# Fitting a two-helix minibinder to a DUF4440 protein

A tryptophan, its broad indole ring available for packing, marked this site on a DUF4440 domain-containing protein from Chloroflexota. The binder was a 64-residue miniprotein with two helices. No experiment lay behind the structures or binding outcomes described here; all were predictions.

Target sequence: MDWVRFMNAGDVERLGSLFMPAAVWIPKDEPALEGWGAISGWFQRVFGSYQYQLSVSDPVVRFAGDWAVESARVLTIVAPLDGTESSTHNGAYTIIWRRRDDELWAIDRYIDDSG

Starting binder: KKKKKKSSKKYLKMIKVLLDLLEDIFEEIDDDDDDDDNSSSRESRKEEYDTLKEIILELLEEMQ

Co-folded model of the target and the binder:
Amino acid sequence: MDWVRFMNAGDVERLGSLFMPAAVWIPKDEPALEGWGAISGWFQRVFGSYQYQLSVSDPVVRFAGDWAVESARVLTIVAPLDGTESSTHNGAYTIIWRRRDDELWAIDRYIDDSG
Amino acid sequence: KKKKKKSSKKYLKMIKVLLDLLEDIFEEIDDDDDDDDNSSSRESRKEEYDTLKEIILELLEEMQ
Repeated sequence: MDWVRFMNAGDVERLGSLFMPAAVWIPKDEPALEGWGAISGWFQRVFGSYQYQLSVSDPVVRFAGDWAVESARVLTIVAPLDGTESSTHNGAYTIIWRRRDDELWAIDRYIDDSG
Repeated sequence: KKKKKKSSKKYLKMIKVLLDLLEDIFEEIDDDDDDDDNSSSRESRKEEYDTLKEIILELLEEMQ
């Protein structure tokens, strides 16, 4: 799971290689972020203040040709870089993947279903 | 406590995003409808769309 590893490393550039330019991300408790410009801005803000530690369980991937739908449960630990108290979140996500012309898969939609 | 007030707004936003995606894909296939040289490819993409749509609708039902 490359996107989880890159999230845990705070690697915005490598995360960018996994997103379609016009991808849409629906984060928890925030308006939808449309396009890599808005999404990367979010990553830069949060990685500047926090370290993320994601653990994914029960991933299910269903394919429809050049599209794939991934759903999973996720445990997220958010640790402020200033050393203050970490928070832990349980949730789920859905990713709509698109196969590109170079045969690599990229995120077209990311939906955070933390409830 | 079967339903939460804030999850209804978030769920509606997710529906809009996913239905807009499906509409864009459908319109892309429909644009090919003007060309008769790709009928086999168009049929394959229609089946792909139907499969994706069913997967998305099942997910939306589960999230509710």

The tryptophan, Trp67, lay on a strand, as did the target's nonpolar Ile26, Ile96 and Ile111 and charged Arg62 and Arg109. Nearby loops carried its acidic Asp66 and Asp113. Every mutation below was in the binder, and each variant was compared with the working design, the best one up to that point.

## Around the target's Trp67

The first variant combined p.Leu21Tyr, p.Glu48Arg and p.Glu58Asp, and predicted affinity fell sharply. Binder Leu21 had packed against target Trp67, Ile96 and Arg109, Glu48 had hydrogen-bonded to the backbone of target Asp66, and Glu58 had formed a salt bridge with target Arg62. Arginine might seem a natural neighbor for Asp66, but the variant could not be placed reliably, leaving the cause unresolved.

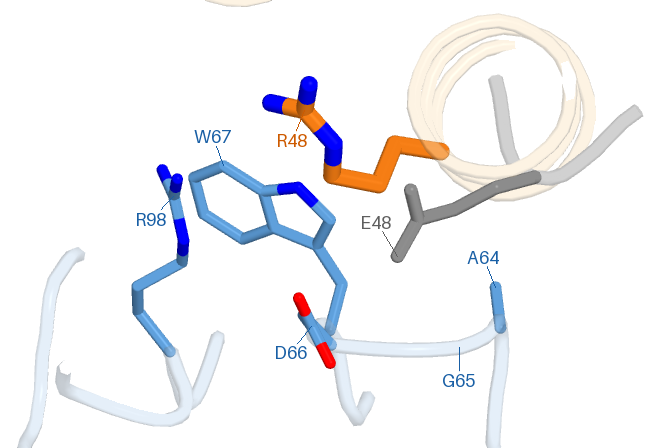
The p.Glu48Arg mutation, laid onto the earlier pose near target Asp66, Trp67 and Arg98, with the old side chain gray, the new one orange and target residues blue. Dashes in these pictures mark polar contacts in a single prediction; some don't hold up in repeat predictions, and the text doesn't count them.

With p.Glu48Ala and p.Leu52Thr, the binder was predicted to bind worse. Both original side chains had rested on target Trp67. In a different pose, Ala48 met target Ile26 and Thr52 only grazed target Ile111. Shortening both residues probably removed an anchor, and the starting design stayed in place.

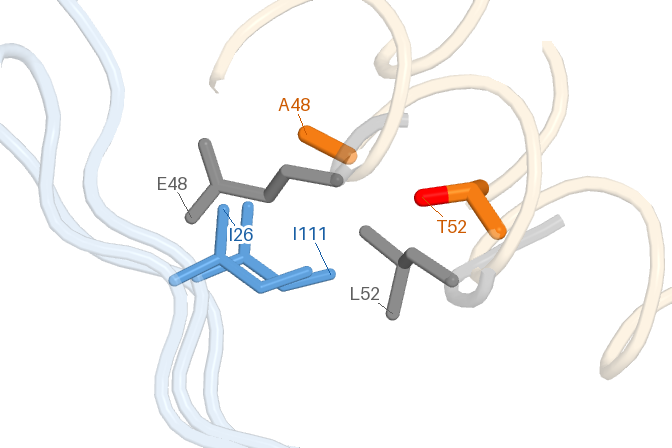
The p.Glu48Ala and p.Leu52Thr mutations near target Ile26 and Ile111, with the old binder laid onto the new pose.

## The strands at Thr94 and Ile111

The set p.Lys2Leu, p.Lys10Ala, p.Leu59His and p.Glu61Ala was predicted to be advantageous and became the working design. On helix 2, His59 kept leucine's packing against target Thr94 and added a hydrogen bond, as an imidazole beside a hydroxyl can. Ala10 gave up lysine's bond to the backbone of target Asp112 and brushed target Gly115. Binder positions 2 and 61 had no lasting contacts. Histidine offered a plausible explanation, though it was not tested alone.

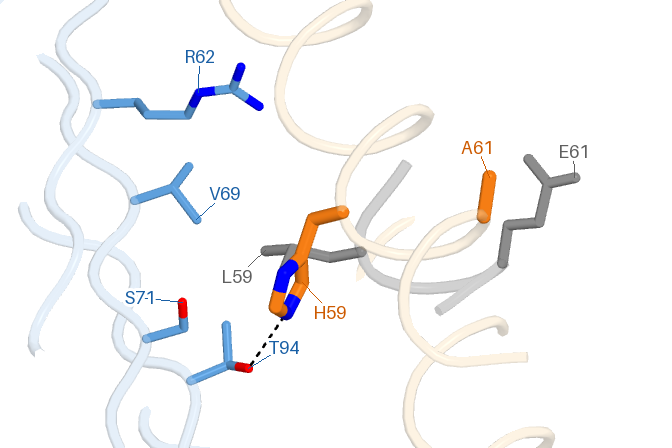
The p.Leu59His and p.Glu61Ala mutations, with target Arg62, Val69, Ser71 and Thr94.

Next came p.Met14Leu and p.Arg45Lys; predicted affinity rose, and both were kept. Leu14, on helix 1, retained methionine's contacts with target Ile111 and Asp113 and also reached target Thr94. Its compact, branched side chain may have fitted this surface more closely. Neither residue at binder position 45 touched the target consistently, while binder Glu48 gained a hydrogen bond to target Trp67.

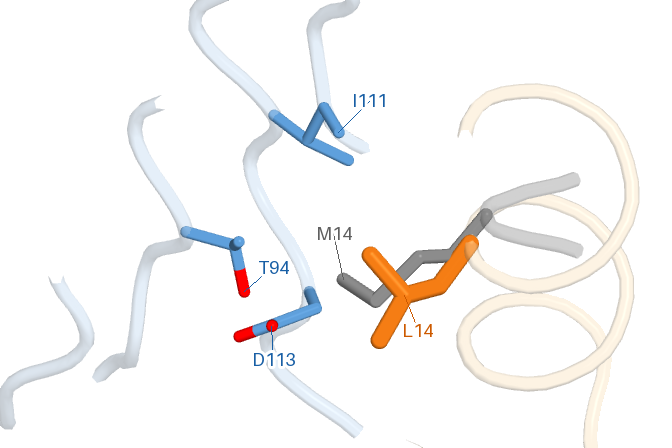
The p.Met14Leu mutation beside target Thr94, Ile111 and Asp113.

A variant carrying p.Val17Ser, p.Ile25Val and p.Thr51Ser was predicted to bind far worse. Binder Val17 had spanned target Ile26 and Ile111, whereas serine reached only Ile26. Val25 and Ser51 kept their respective partners, target Trp67 and Ala64, but binder Leu14 lost target Thr94 and Asp113. A small polar residue probably covered the isoleucines poorly.

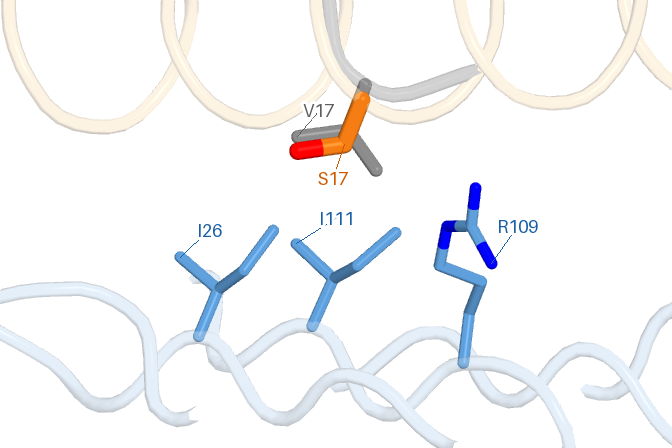
The p.Val17Ser mutation with target Ile26, Arg109 and Ile111.

## Helix 1 and its surroundings

Introducing p.Leu19Tyr and p.Phe26Lys lowered predicted affinity. Neither binder position made steady contact with the target, before or after, so direct contacts did not explain the result. Replacing these hydrophobic residues may have disturbed the binder's own packing.

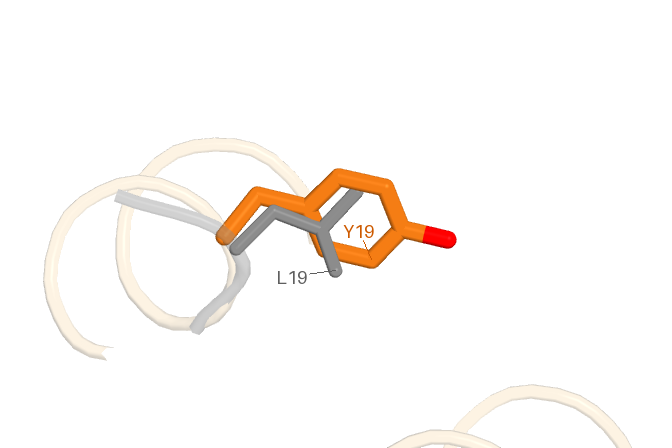
The p.Leu19Tyr mutation, with no target residue near enough to draw.

The pair p.Leu14Tyr and p.Glu48His was predicted to be damaging. Tyr14 lost target Thr94 but reached target Ile26 and hydrogen-bonded to the backbone of target Asp112. His48 still touched target Ala64 and Gly65, yet lost glutamate's hydrogen bonds to target Asp66 and Trp67. Those losses may have outweighed both the new contacts and the relief of repulsion from Asp66.

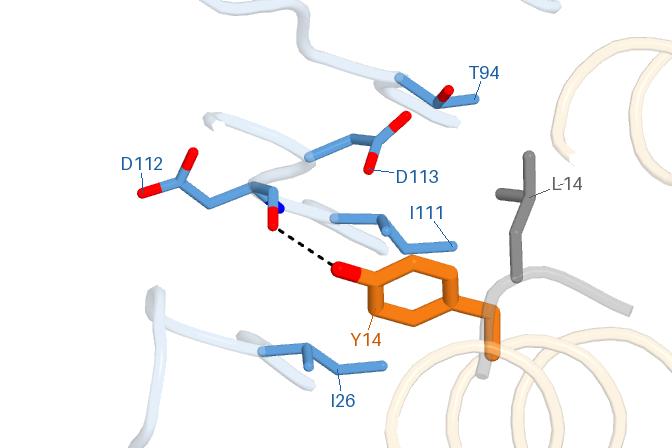
The p.Leu14Tyr mutation among target Ile26, Thr94, Ile111, Asp112 and Asp113.

After p.Ala10Val, p.Leu18Ile, p.Ile25Arg and p.Glu62Arg, predicted affinity dropped steeply. No dependable pose emerged. Previously, binder Ala10 had touched target Asp113, Leu18 had packed on target Ile96 and Ile111, Ile25 on target Trp67, and Glu62 had paired with target Arg62. Reversing that last charge could have caused repulsion, while the added β-branched residues could have strained helix 1.

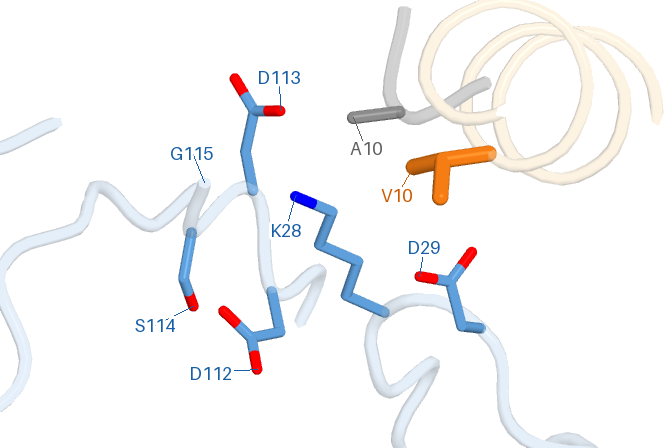
The p.Ala10Val mutation near target Lys28, Asp29 and Asp112 through Gly115.

## Polar partners in the loops and strands

Together, p.Lys13Ile, p.Leu14Lys and p.Glu58Tyr were predicted to bind much worse. Binder Lys14 gained a salt bridge to target Asp113, but put a charge beside nonpolar target Ile111. Ile13 could not reproduce lysine's hydrogen bonds to the backbone of target Pro27 and Lys28. Tyr58 merely skimmed target Arg62, which lost its salt bridges from both binder positions 58 and 62. The new ion pair apparently could not compensate.

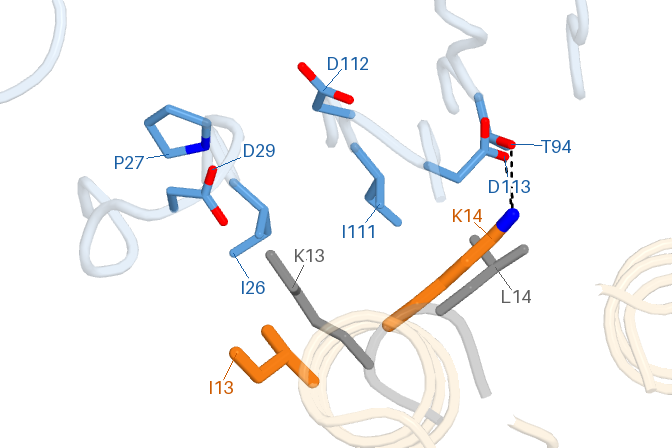
The p.Leu14Lys and p.Lys13Ile mutations near target Ile26, Pro27, Ile111 and Asp113.

For p.Thr51Val with p.His59Ser, the prediction was a large loss of affinity. Val51 still packed on target Ala64. Ser59, perhaps too short to replace histidine, lost the hydrogen bond to target Thr94 and made only slight contact with target Val69. Binder Lys13 also lost its hold on target Pro27 and Lys28, suggesting effects beyond the mutated sites.

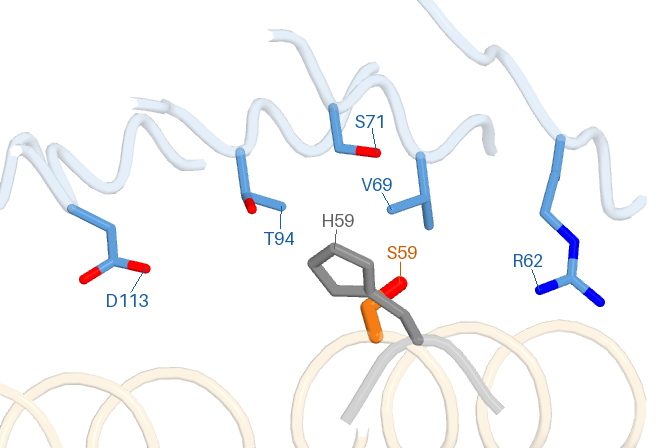
The p.His59Ser mutation with target Arg62, Val69, Ser71, Thr94 and Asp113.

## The surface from Ile26 to Trp67

The combination of p.Val17Tyr, p.Leu21Phe and p.Ile25Val was predicted to bind better and became the working design. Binder Leu21 had by then been packing only on target Ile96 and Arg109; phenylalanine reached target Trp67 as well. Tyr17 kept valine's partners, target Ile26 and Ile111, and Val25 stayed on Trp67. The rings probably covered more nonpolar surface, though neither was tested separately. Val25 had also appeared in a much poorer variant, so its own effect remained unclear.

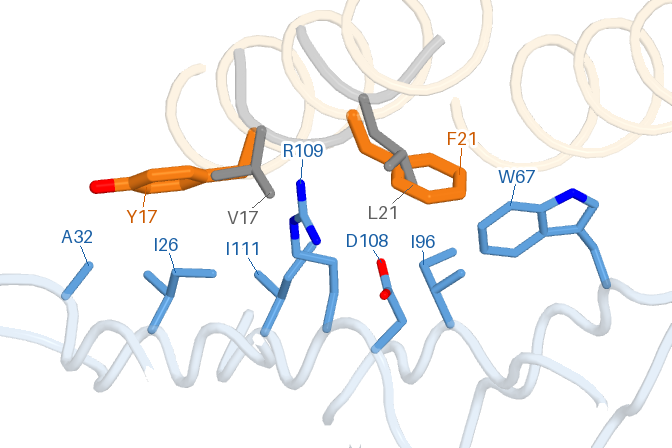
The p.Leu21Phe and p.Val17Tyr mutations near target Ile26, Trp67, Ile96, Arg109 and Ile111.

Combining p.Lys13Gly, p.Phe21Tyr and p.Glu58Asp was predicted to be severely damaging. The pose shifted, with binder Tyr21 hydrogen-bonding to target Asp108 but leaving target Ile96. Asp58 kept the salt bridge to target Arg62. Gly13 lost lysine's bonds to the target backbone and may have loosened the helix, while binder Lys6 parted from target Asp113. New hydrogen bonds, including some from binder Tyr11, did not rescue the variant.

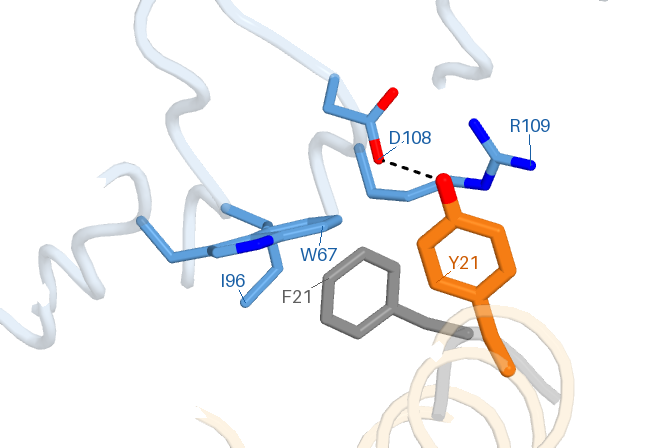
The p.Phe21Tyr mutation with target Trp67, Ile96, Asp108 and Arg109.

## The charged rim and its neighbors

With p.Lys6Val, p.Tyr17Ile, p.Asp24Asn and p.Glu48Gln, predicted affinity fell. Val6 and Asn24 gave up salt bridges to target Asp113 and Arg109, respectively, while Ile17 kept tyrosine's partners. Gln48 removed the like-charge clash with target Asp66 and hydrogen-bonded to it, but lost target Trp67. Neutralizing the rim seemed to cost more than it returned.

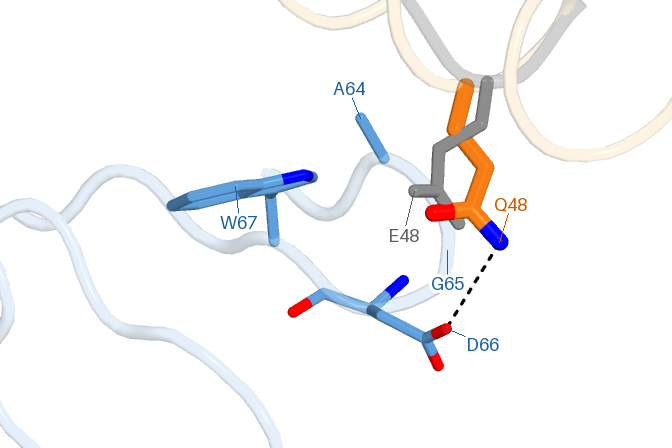
The p.Glu48Gln mutation beside target Ala64, Gly65, Asp66 and Trp67.

The mutations p.Lys4Met, p.Ser7Asn and p.Phe21Lys brought a steep fall in predicted affinity. The model found no convincing placement. In the binder's opening loop, Lys4 had made no steady contact and Ser7 had shared a backbone hydrogen bond with target Gly115. Lysine at binder position 21 was the likelier problem, since it would put a positive charge against target Ile96 and Arg109.

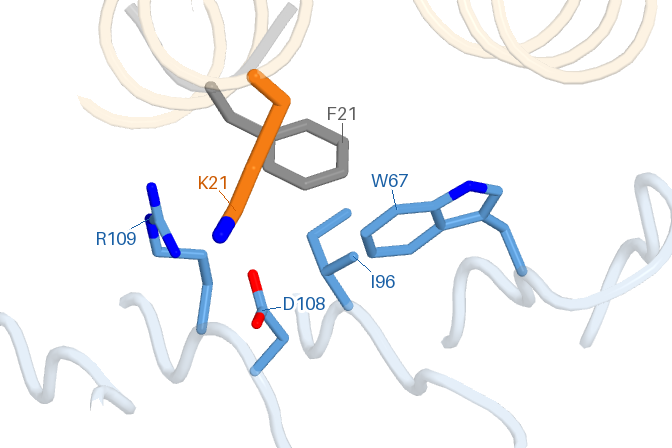
The p.Phe21Lys mutation, laid onto the earlier pose beside target Trp67, Ile96, Asp108 and Arg109.

A variant with p.Lys6Met and p.Glu62Ala was predicted to bind worse. Binder Met6 still packed on target Asp113, but without lysine's salt bridge or hydrogen bond, and Ala62 lost the salt bridge to target Arg62. The charges, rather than bulk alone, appeared to matter.

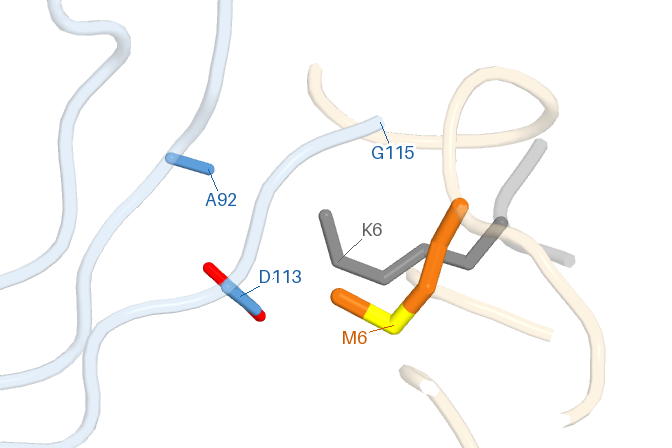
The p.Lys6Met mutation near target Ala92, Asp113 and Gly115.

Under p.Phe21His, p.Glu48Tyr, p.Leu52Ile and p.Glu62Leu, predicted affinity fell heavily. The bound arrangement was too uncertain to interpret. Binder Phe21, Glu48 and Leu52 had all touched target Trp67, and Glu62 had paired with target Arg62, so several supports may have been removed at once.

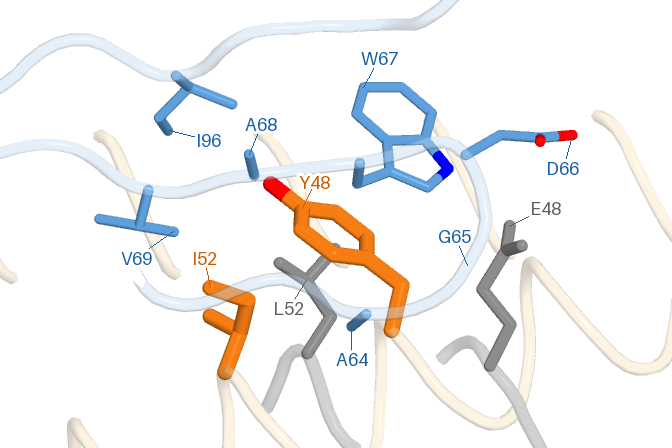
The p.Glu48Tyr and p.Leu52Ile mutations, with target Ala64 through Val69 and Ile96.

## What this target wants from a binder

The best design carried p.Lys2Leu, p.Lys10Ala, p.Met14Leu, p.Val17Tyr, p.Leu21Phe, p.Ile25Val, p.Arg45Lys, p.Leu59His and p.Glu61Ala. It was predicted to bind far better than the starting design, with a confidently modelled interface.

Final binder: KLKKKKSSKAYLKLIKYLLDFLEDVFEEIDDDDDDDDNSSSRESKKEEYDTLKEIILEHLAEMQ

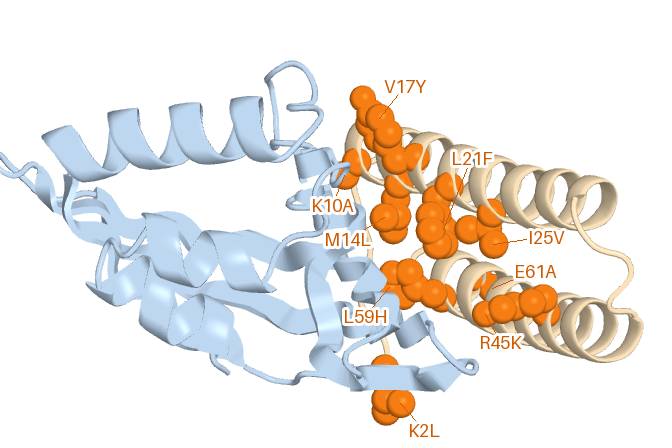
The whole final complex, with the target pale blue, the binder pale orange and side chains that differ from the start as orange spheres.

Because mutations always came in groups, preferences at single positions remained inferences. The predictions favored a hydrophobic face on helix 1: binder Leu14, Tyr17 and Leu18 over the target's isoleucines, and Phe21 between target Trp67, Ile96 and Arg109. Aliphatic side chains at binder positions 25 and 52 completed the packing on Trp67.

Around that core, the predictions favored specific polar partners. Binder Lys6 paired with target Asp113, Lys13 bonded to the target's loop backbone, and His59 bonded to target Thr94. Acidic binder residues faced the target's arginines, Asp24 at Arg109 and both Glu58 and Glu62 at Arg62. Binder Glu48 hydrogen-bonded to target Trp67 and the Asp66 backbone, and every variant replacing it fared worse despite the neighboring like charge.

The predictions argued against lysine at binder position 14, serine at 17 or 59, polar or charged side chains at 21, and removal of the rim's salt bridges. They also favored keeping binder Leu19 and Phe26, although neither had steady contact with the target.